The target is small ribosomal subunit protein uS19.

Target sequence: MGRSSKKGPYIDPKLKKKIDELNRTGERRVIRTWARDCTIFPEMVGHTIAVHDGRRHVPIYITEQMVGHKLGEFAPTRTYRGHGKDAERTTRRR

Starting binder sequence: GDEEEEEEEKEMEENPEIAKLAIIMASKYRLYQIKGKEEEAYKELRKELKKAGVSDKDIEKVMEIFKEYRRDPDFDLYELIIKLFKVLKNR

Modelled complex:
């Protein structure tokens, strides 16, 4: 499925509906989402969106310069580093 | 440990303006890191913290925290938020 190679940015419909509702009412409560592949769109600016990173929802304040990026870029999932290179605990302990 | 994070989470709920500043700074730093503009982040975010009334000493602590994460492109943003909150709440 080469979905990302051809289609434009993904906009999560549930998240967009919630953003539109909050913008209509003027309410600014934190929105939780799992839609890490959702593209940040202009109506999100000024909201705080808590994006799941595999462990918890991480609050992210959305700025104008973030429009076009994906939400998940701001809540990276854990990726280990230097599995054999940190060999013992010397690197970790520090 | 985990107990300290839970305590800080409670304090963030009790101090929403400070928590918001920590979230904003962490979010903006991550954007600069994604763009490969970390040096610009130090300059611009220092200005924002000064405008927010943060002391020069605490601004330096924040900058040192950002530098610790420069080498970790997949760092835990939540951890960064907590560290920033700890510095900023003492103001």
């Amino acid at each position: 499925m080469g979905r990302s190679s051809k289609k434009g940015p993904y906009i999560d419909p549930k998240l967009k509906k919630k953003i539109d509702e909050l913008n209509r009412t003027g309410e600014r409560r934190v929105i939780r989402t799992w839609a890490r592949d959702c593209t940040i769109f202009p109506e999100m600016v000024g909201h705080t969106i808590a994006v799941h990173d595999g462990r918890r929802h991480v609050p992210i304040y959305i700025t104008e310069q973030m429009v076009g990026h994906k939400l998940g870029e701001f809540a990276p999932t854990r990726t280990y580093r230097g599995h054999g290179k940190d060999a013992e605990r010397t690197t970790r302990r520090r | 440990g985990d107990e300290e994070e839970e305590e800080e989470e409670k304090e963030m709920e009790e101090n929403p303006e400070i928590a918001k500043l920590a979230i904003i700074m962490a979010s903006k730093y991550r954007l600069y890191q994604i763009k490969g503009k970390e040096e610009e982040a130090y300059k611009e975010l220092r200005k924002e913290l000064k405008k927010a009334g943060v002391s020069d000493k605490d601004i330096e602590k924040v900058m040192e925290i950002f530098k610790e994460y420069r080498r970790d492109p997949d760092f835990d943003l939540y951890e960064l938020i907590i560290k920033l909150f700890k510095v900023l709440k003492n103001r």

All structures and binding effects described here are predicted by computation, and none is an experimental observation.

The first candidate, Arg30Pro, is predicted to bind far more weakly than the starting design. Arg30, in the binder's second helix, hydrogen-bonds to the backbone of the target's Glu73 and lies against its Phe74. With proline, the model finds no reliable placement for the binder. Proline cannot donate that bond and tends to disrupt helices, so both contact and fold may suffer. The starting design remains the template, the best design so far, on which each candidate is built.

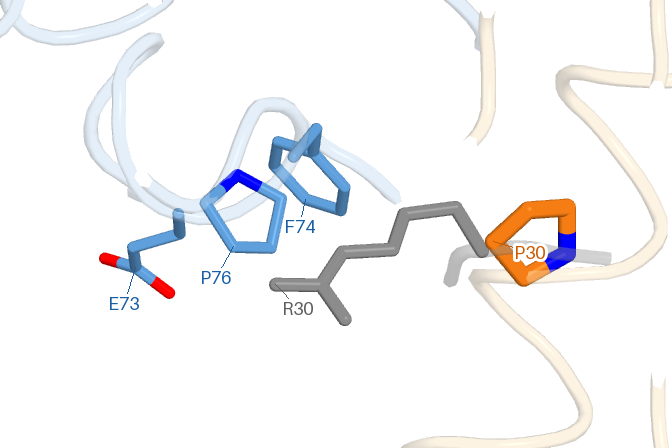
Arg30Pro beside the target's Glu73, Phe74 and Pro76, with the old side chain gray, the new one orange and target residues blue. Here and below, any dashes link polar atoms that lie close in one sampled model; the text goes by what most predictions agree on, which may be fewer bonds.

Leu31Tyr is predicted to bind far more tightly. Leu31, next along the helix, touches the target's Gln65, Met66, His69 and Phe74. Tyrosine keeps these contacts except for His69, which now forms a hydrogen bond with the binder's Lys35. A broad ring with a polar tip plausibly suits this partly greasy, partly polar patch, and the new bond may also help. This candidate becomes the template.

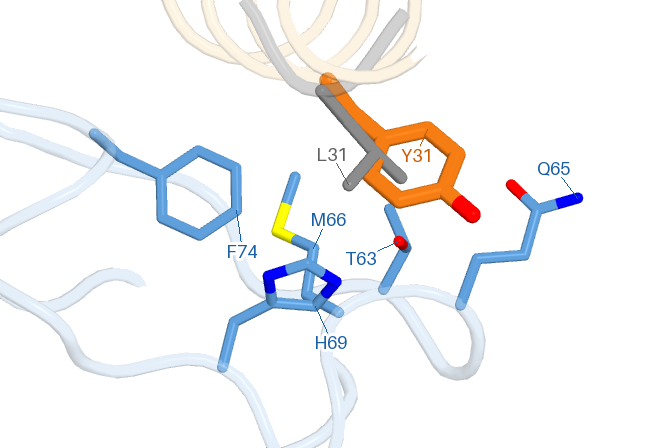
Leu31Tyr with the target's Thr63, Gln65, Met66, His69 and Phe74.

With Asp2Glu/Ser27Phe/Tyr31Val, predicted binding is far worse. Position 2 has no lasting target contact in either form, but Ser27 had rested against the target's Tyr61 and hydrogen-bonded to its backbone. The binder now sits differently, with Phe27 against the target's Pro9, Thr39 to Pro42 and Val67, and Val31 against Pro42, Glu64 and Val67. Replacing the serine and the tyrosine together probably undoes the original fit, although their effects cannot be separated here.

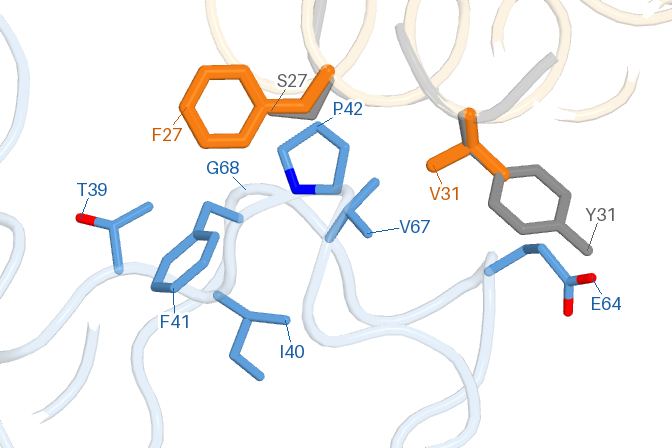
Ser27Phe and Tyr31Val, with the old binder laid onto the new pose, near the target's Thr39 to Pro42, Glu64 and Val67.

Tyr78Ala is predicted to bind more weakly than the template. Tyr78, in the binder's fifth helix, covers the target's Arg56, Val58 and Pro59, whereas alanine reaches only Val58. The ring seems useful for spanning this strand and the adjoining loop. A salt bridge appears between the binder's Asp76 and the target's Arg78, but does not make up the loss.

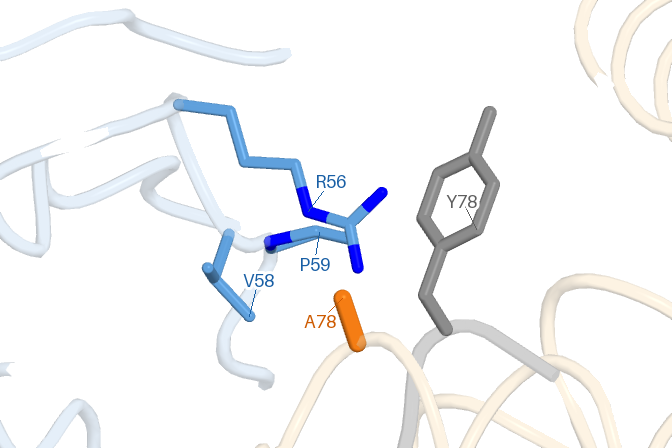
Tyr78Ala next to the target's Arg56, Val58 and Pro59.

The candidate Ile24Val/Leu77Tyr/Tyr78Pro is also predicted to bind worse. Val24 still meets the target's Tyr61, and Tyr77 adds Pro76 to the leucine's contact with Val58, but Pro78 only grazes Asp53, Arg56 and Val58. The binder shifts, bringing its Lys20 against Tyr61 while its Glu5 and Asp76 lose salt bridges to Arg56. Removing the ring at 78 is a likely contributor, given the alanine result, though the other mutations may matter too.

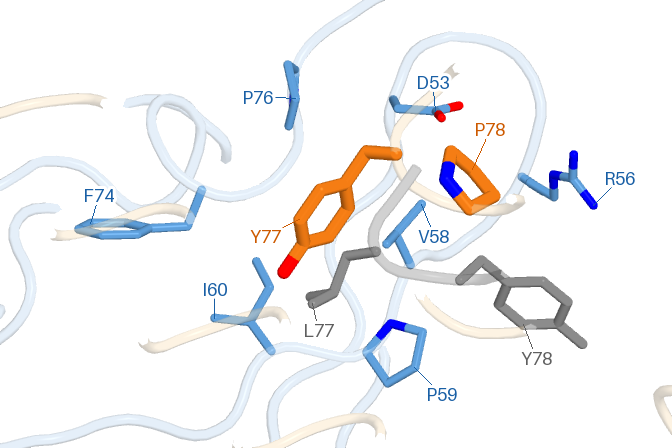
Leu77Tyr and Tyr78Pro among the target's Asp53, Arg56, Val58, Pro59 and Pro76.

For Ser27Ile, the prediction is far weaker binding. Serine's small hydroxyl-bearing side chain sits close enough to bond to the backbone of the target's Tyr61, and with isoleucine no dependable complex emerges. A branched hydrocarbon probably crowds this spot while leaving a polar backbone group without its partner.

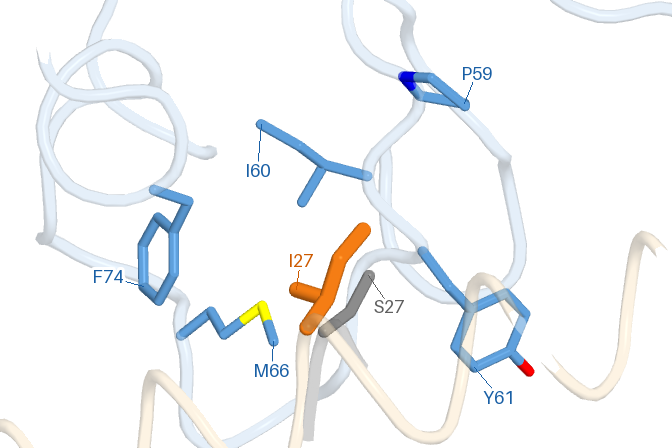
Ser27Ile, laid onto the earlier design's pose, by the target's Pro59, Ile60, Tyr61, Met66 and Phe74.

Arg30Trp is predicted to bind far worse. In the template, the arginine bonds to the backbone of the target's Glu73 and lies along Phe74 and Pro76. The tryptophan variant cannot be placed with confidence. Its rigid ring may be unable to follow the path of a slender, flexible arginine, however attractive a neighboring phenylalanine might look.

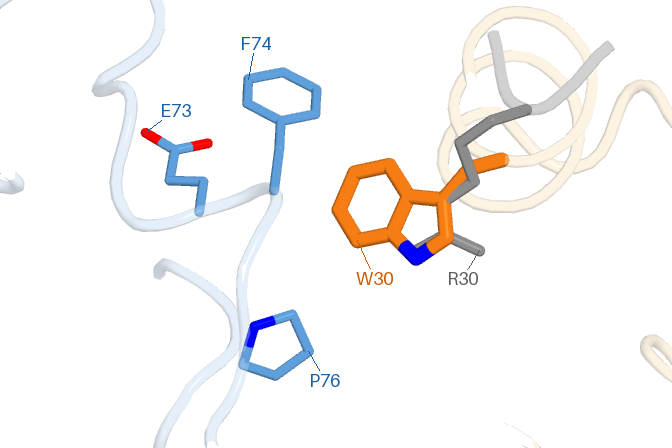
Arg30Trp near the target's Glu73, Phe74 and Pro76.

Glu5Asn/Leu77Ile/Tyr78Trp leaves predicted binding about the same. Asn5 gives up the glutamate's salt bridges to the target's Arg55 and Arg56. Meanwhile Ile77 touches Ile60 as well as Val58, Trp78 covers the same residues as tyrosine did, and the binder's Lys20 meets Tyr61. Another aromatic ring appears acceptable at 78 and the Glu5 bridges may be dispensable, but gains and losses could be cancelling. The template is unchanged.

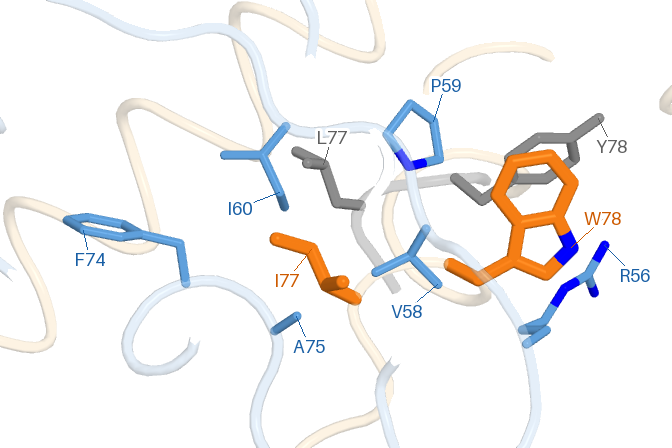
Leu77Ile and Tyr78Trp with the target's Arg56, Val58, Pro59 and Ile60.

Ile24Met is predicted to bind about as well as the template. Both side chains lean on the target's Tyr61, which suggests that this contact needs nonpolar surface more than an exact shape. The bridge from the binder's Asp76 to the target's Arg78 appears again without evident benefit, and Ile24 is kept.

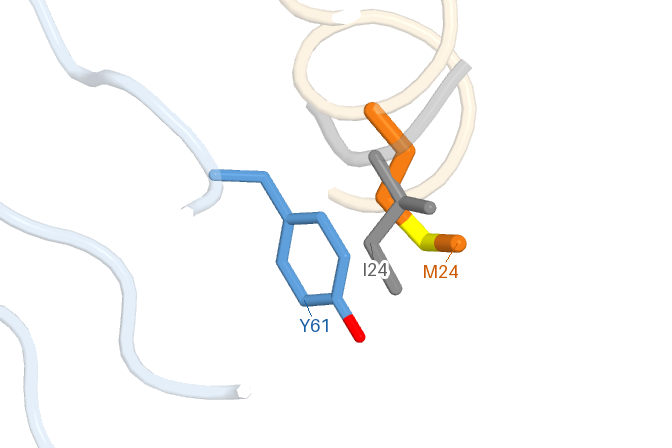
Ile24Met beside the target's Tyr61.

Arg30Ile is predicted to bind more weakly. Isoleucine still touches the target's Phe74, but loses Pro76 and the hydrogen bond to the Glu73 backbone. Nonpolar contact seems to do only part of arginine's job, with its reach and polar tip supplying the rest.

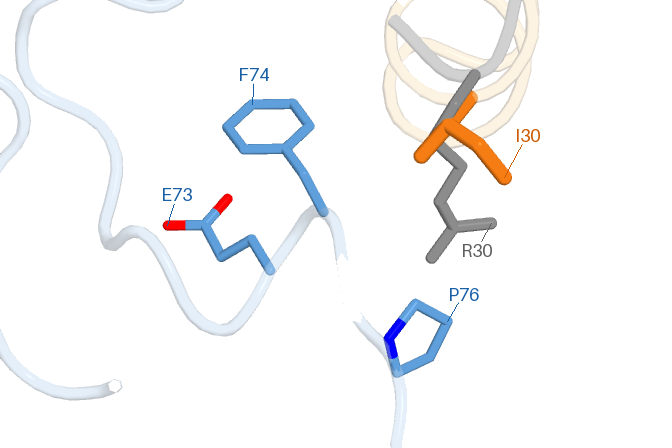
Arg30Ile with the target's Glu73, Phe74 and Pro76.

With Tyr78Asp, the binder is predicted to bind far more weakly. Aspartate stays in contact with the target's Arg56 and Val58 and even forms a salt bridge with Arg56, but it no longer reaches Pro59. Placing a charge beside nonpolar Val58 probably costs more in lost hydration than the bridge returns, which would explain a poorer result than with alanine.

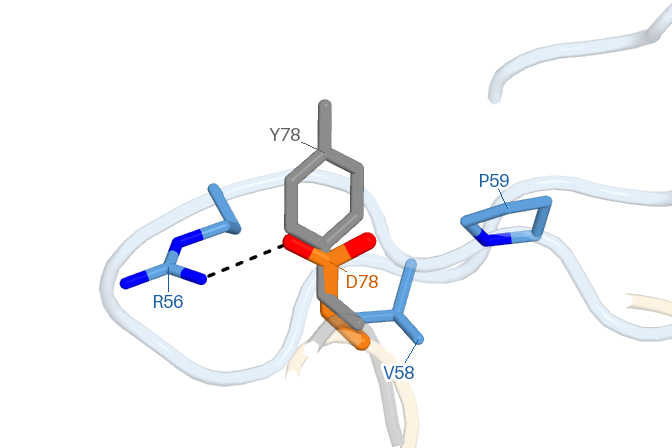
Tyr78Asp by the target's Arg56, Val58 and Pro59.

Ile23Val makes essentially no difference to predicted binding. Valine, like isoleucine, rests on the target's Pro59 and Ile60, so the extra carbon appears to contribute little. The template keeps Ile23.

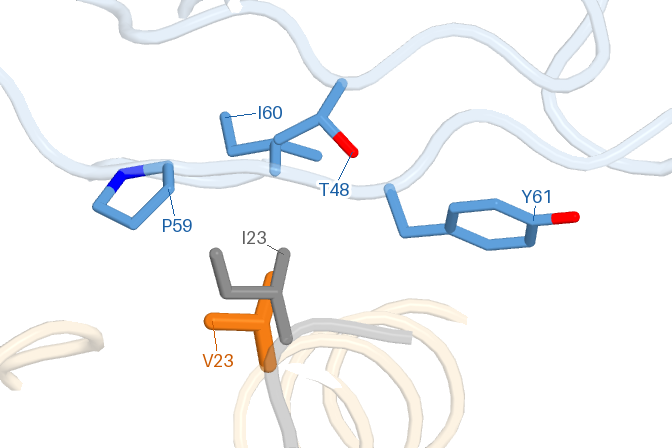
Ile23Val near the target's Thr48, Pro59, Ile60 and Tyr61.

Leu77Met is predicted to bind more tightly. Leucine touches the target's Val58, and the longer, unbranched methionine extends to Ile60 as well. Its flexibility may let it settle against this nonpolar strand. The binder's Asp76 also bridges to the target's Arg78, although that pairing has appeared before without an improvement. Met77 joins Tyr31 in the new template.

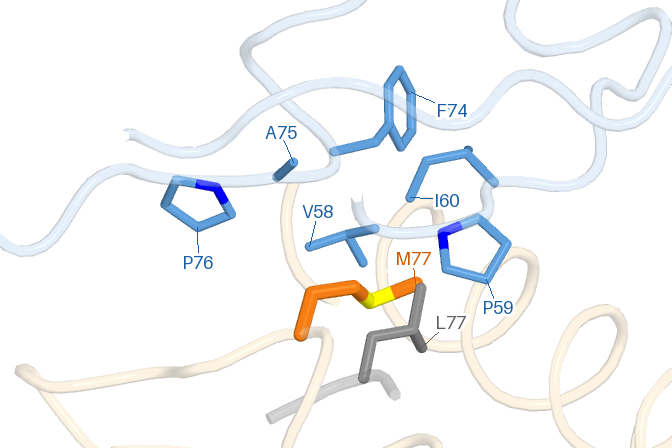
Leu77Met among the target's Val58, Pro59, Ile60, Phe74 and Pro76.

Met77Phe is predicted to bind far worse than this template. Phenylalanine keeps the target's Val58 but loses Ile60, and the binder shifts. Its Asp76 moves away from the like-charged Asp53 of the target, but also loses the salt bridge and close contact with Arg78. A stiff ring seems to fit poorly where a pliable chain could adapt, in keeping with the shift in the earlier candidate containing Tyr77.

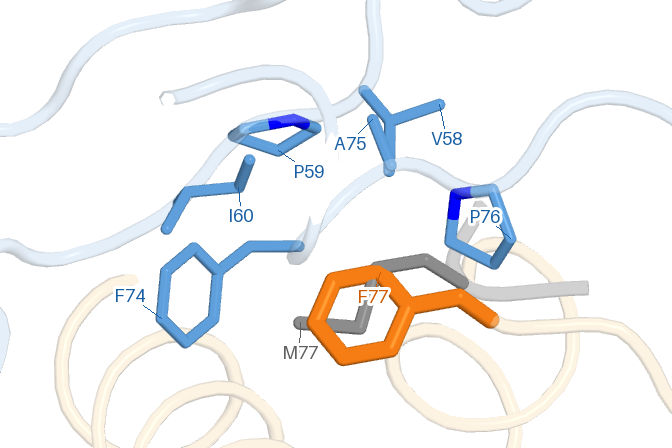
Met77Phe with the target's Val58, Pro59, Ile60, Phe74 and Pro76.

Ser27Val is predicted to bind far more weakly. The serine's hydrogen bond to the backbone of the target's Tyr61 is unavailable to valine, and the model again settles on no convincing arrangement. Even a modestly larger nonpolar group is poorly tolerated, pointing to a need for the hydroxyl, the small size or both.

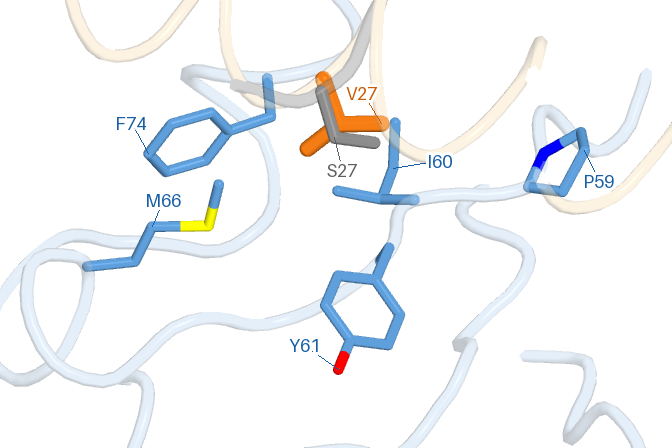
Ser27Val, laid onto the earlier design's pose, near the target's Pro59, Ile60, Tyr61, Met66 and Phe74.

Glu17Asp/Asp74Gly/Arg91Gln is predicted to bind better. Positions 17 and 91 make no persistent target contact before or after, and loop position 74 only brushes the target's Arg78 as either residue. The binder's Ile23 gains a contact with Tyr61. These contacts do not clearly explain the improvement, and no single mutation can be credited. All three are carried forward.

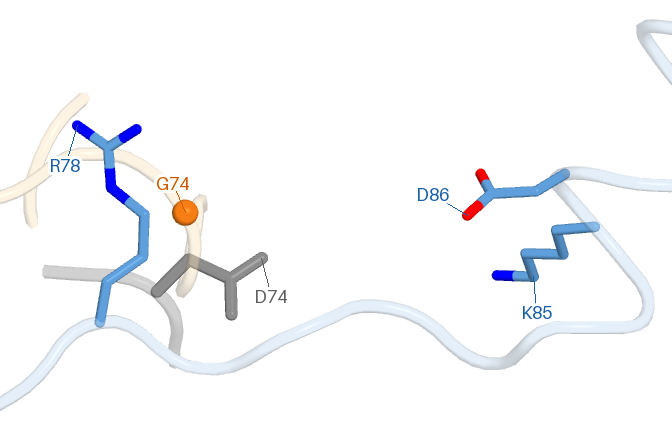
Asp74Gly near the target's Arg78, Lys85 and Asp86.

This last candidate is the best overall, carrying Glu17Asp/Leu31Tyr/Asp74Gly/Leu77Met/Arg91Gln. It has a confidently modelled interface and is predicted to bind far more tightly than the starting design.

Final binder sequence: GDEEEEEEEKEMEENPDIAKLAIIMASKYRYYQIKGKEEEAYKELRKELKKAGVSDKDIEKVMEIFKEYRRDPGFDMYELIIKLFKVLKNQ

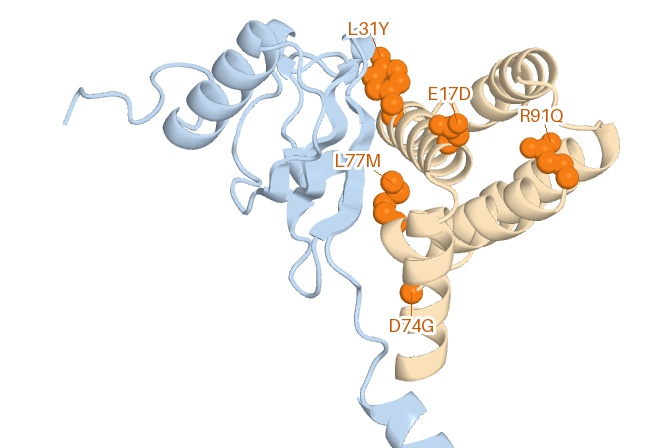
The final complex, with the target pale blue, the binder pale orange and side chains that differ from the start shown as orange spheres.

The predictions favor a binder whose second helix pairs precise backbone hydrogen bonds with surrounding nonpolar contact. They call for a small serine at 27 to meet the backbone of the target's Tyr61, a long arginine at 30 for the Glu73 backbone and Phe74, and tyrosine at 31 against Gln65, Met66 and Phe74. Positions 23 and 24 accept the similar nonpolar side chains tried along the target's Pro59 to Tyr61.

In the fifth helix, the predictions favor flexible methionine at 77 and an aromatic ring at 78, although in the final model Met77 has no steady contact and Tyr78 retains only the target's Arg56. Acidic binder residues 5, 76 and 79 pair with the target's Arg56 or Arg78, but an added salt bridge does not reliably improve predicted binding. The changes to avoid are larger nonpolar groups at 27, proline, tryptophan or isoleucine at 30, phenylalanine at 77, and small or acidic residues at 78.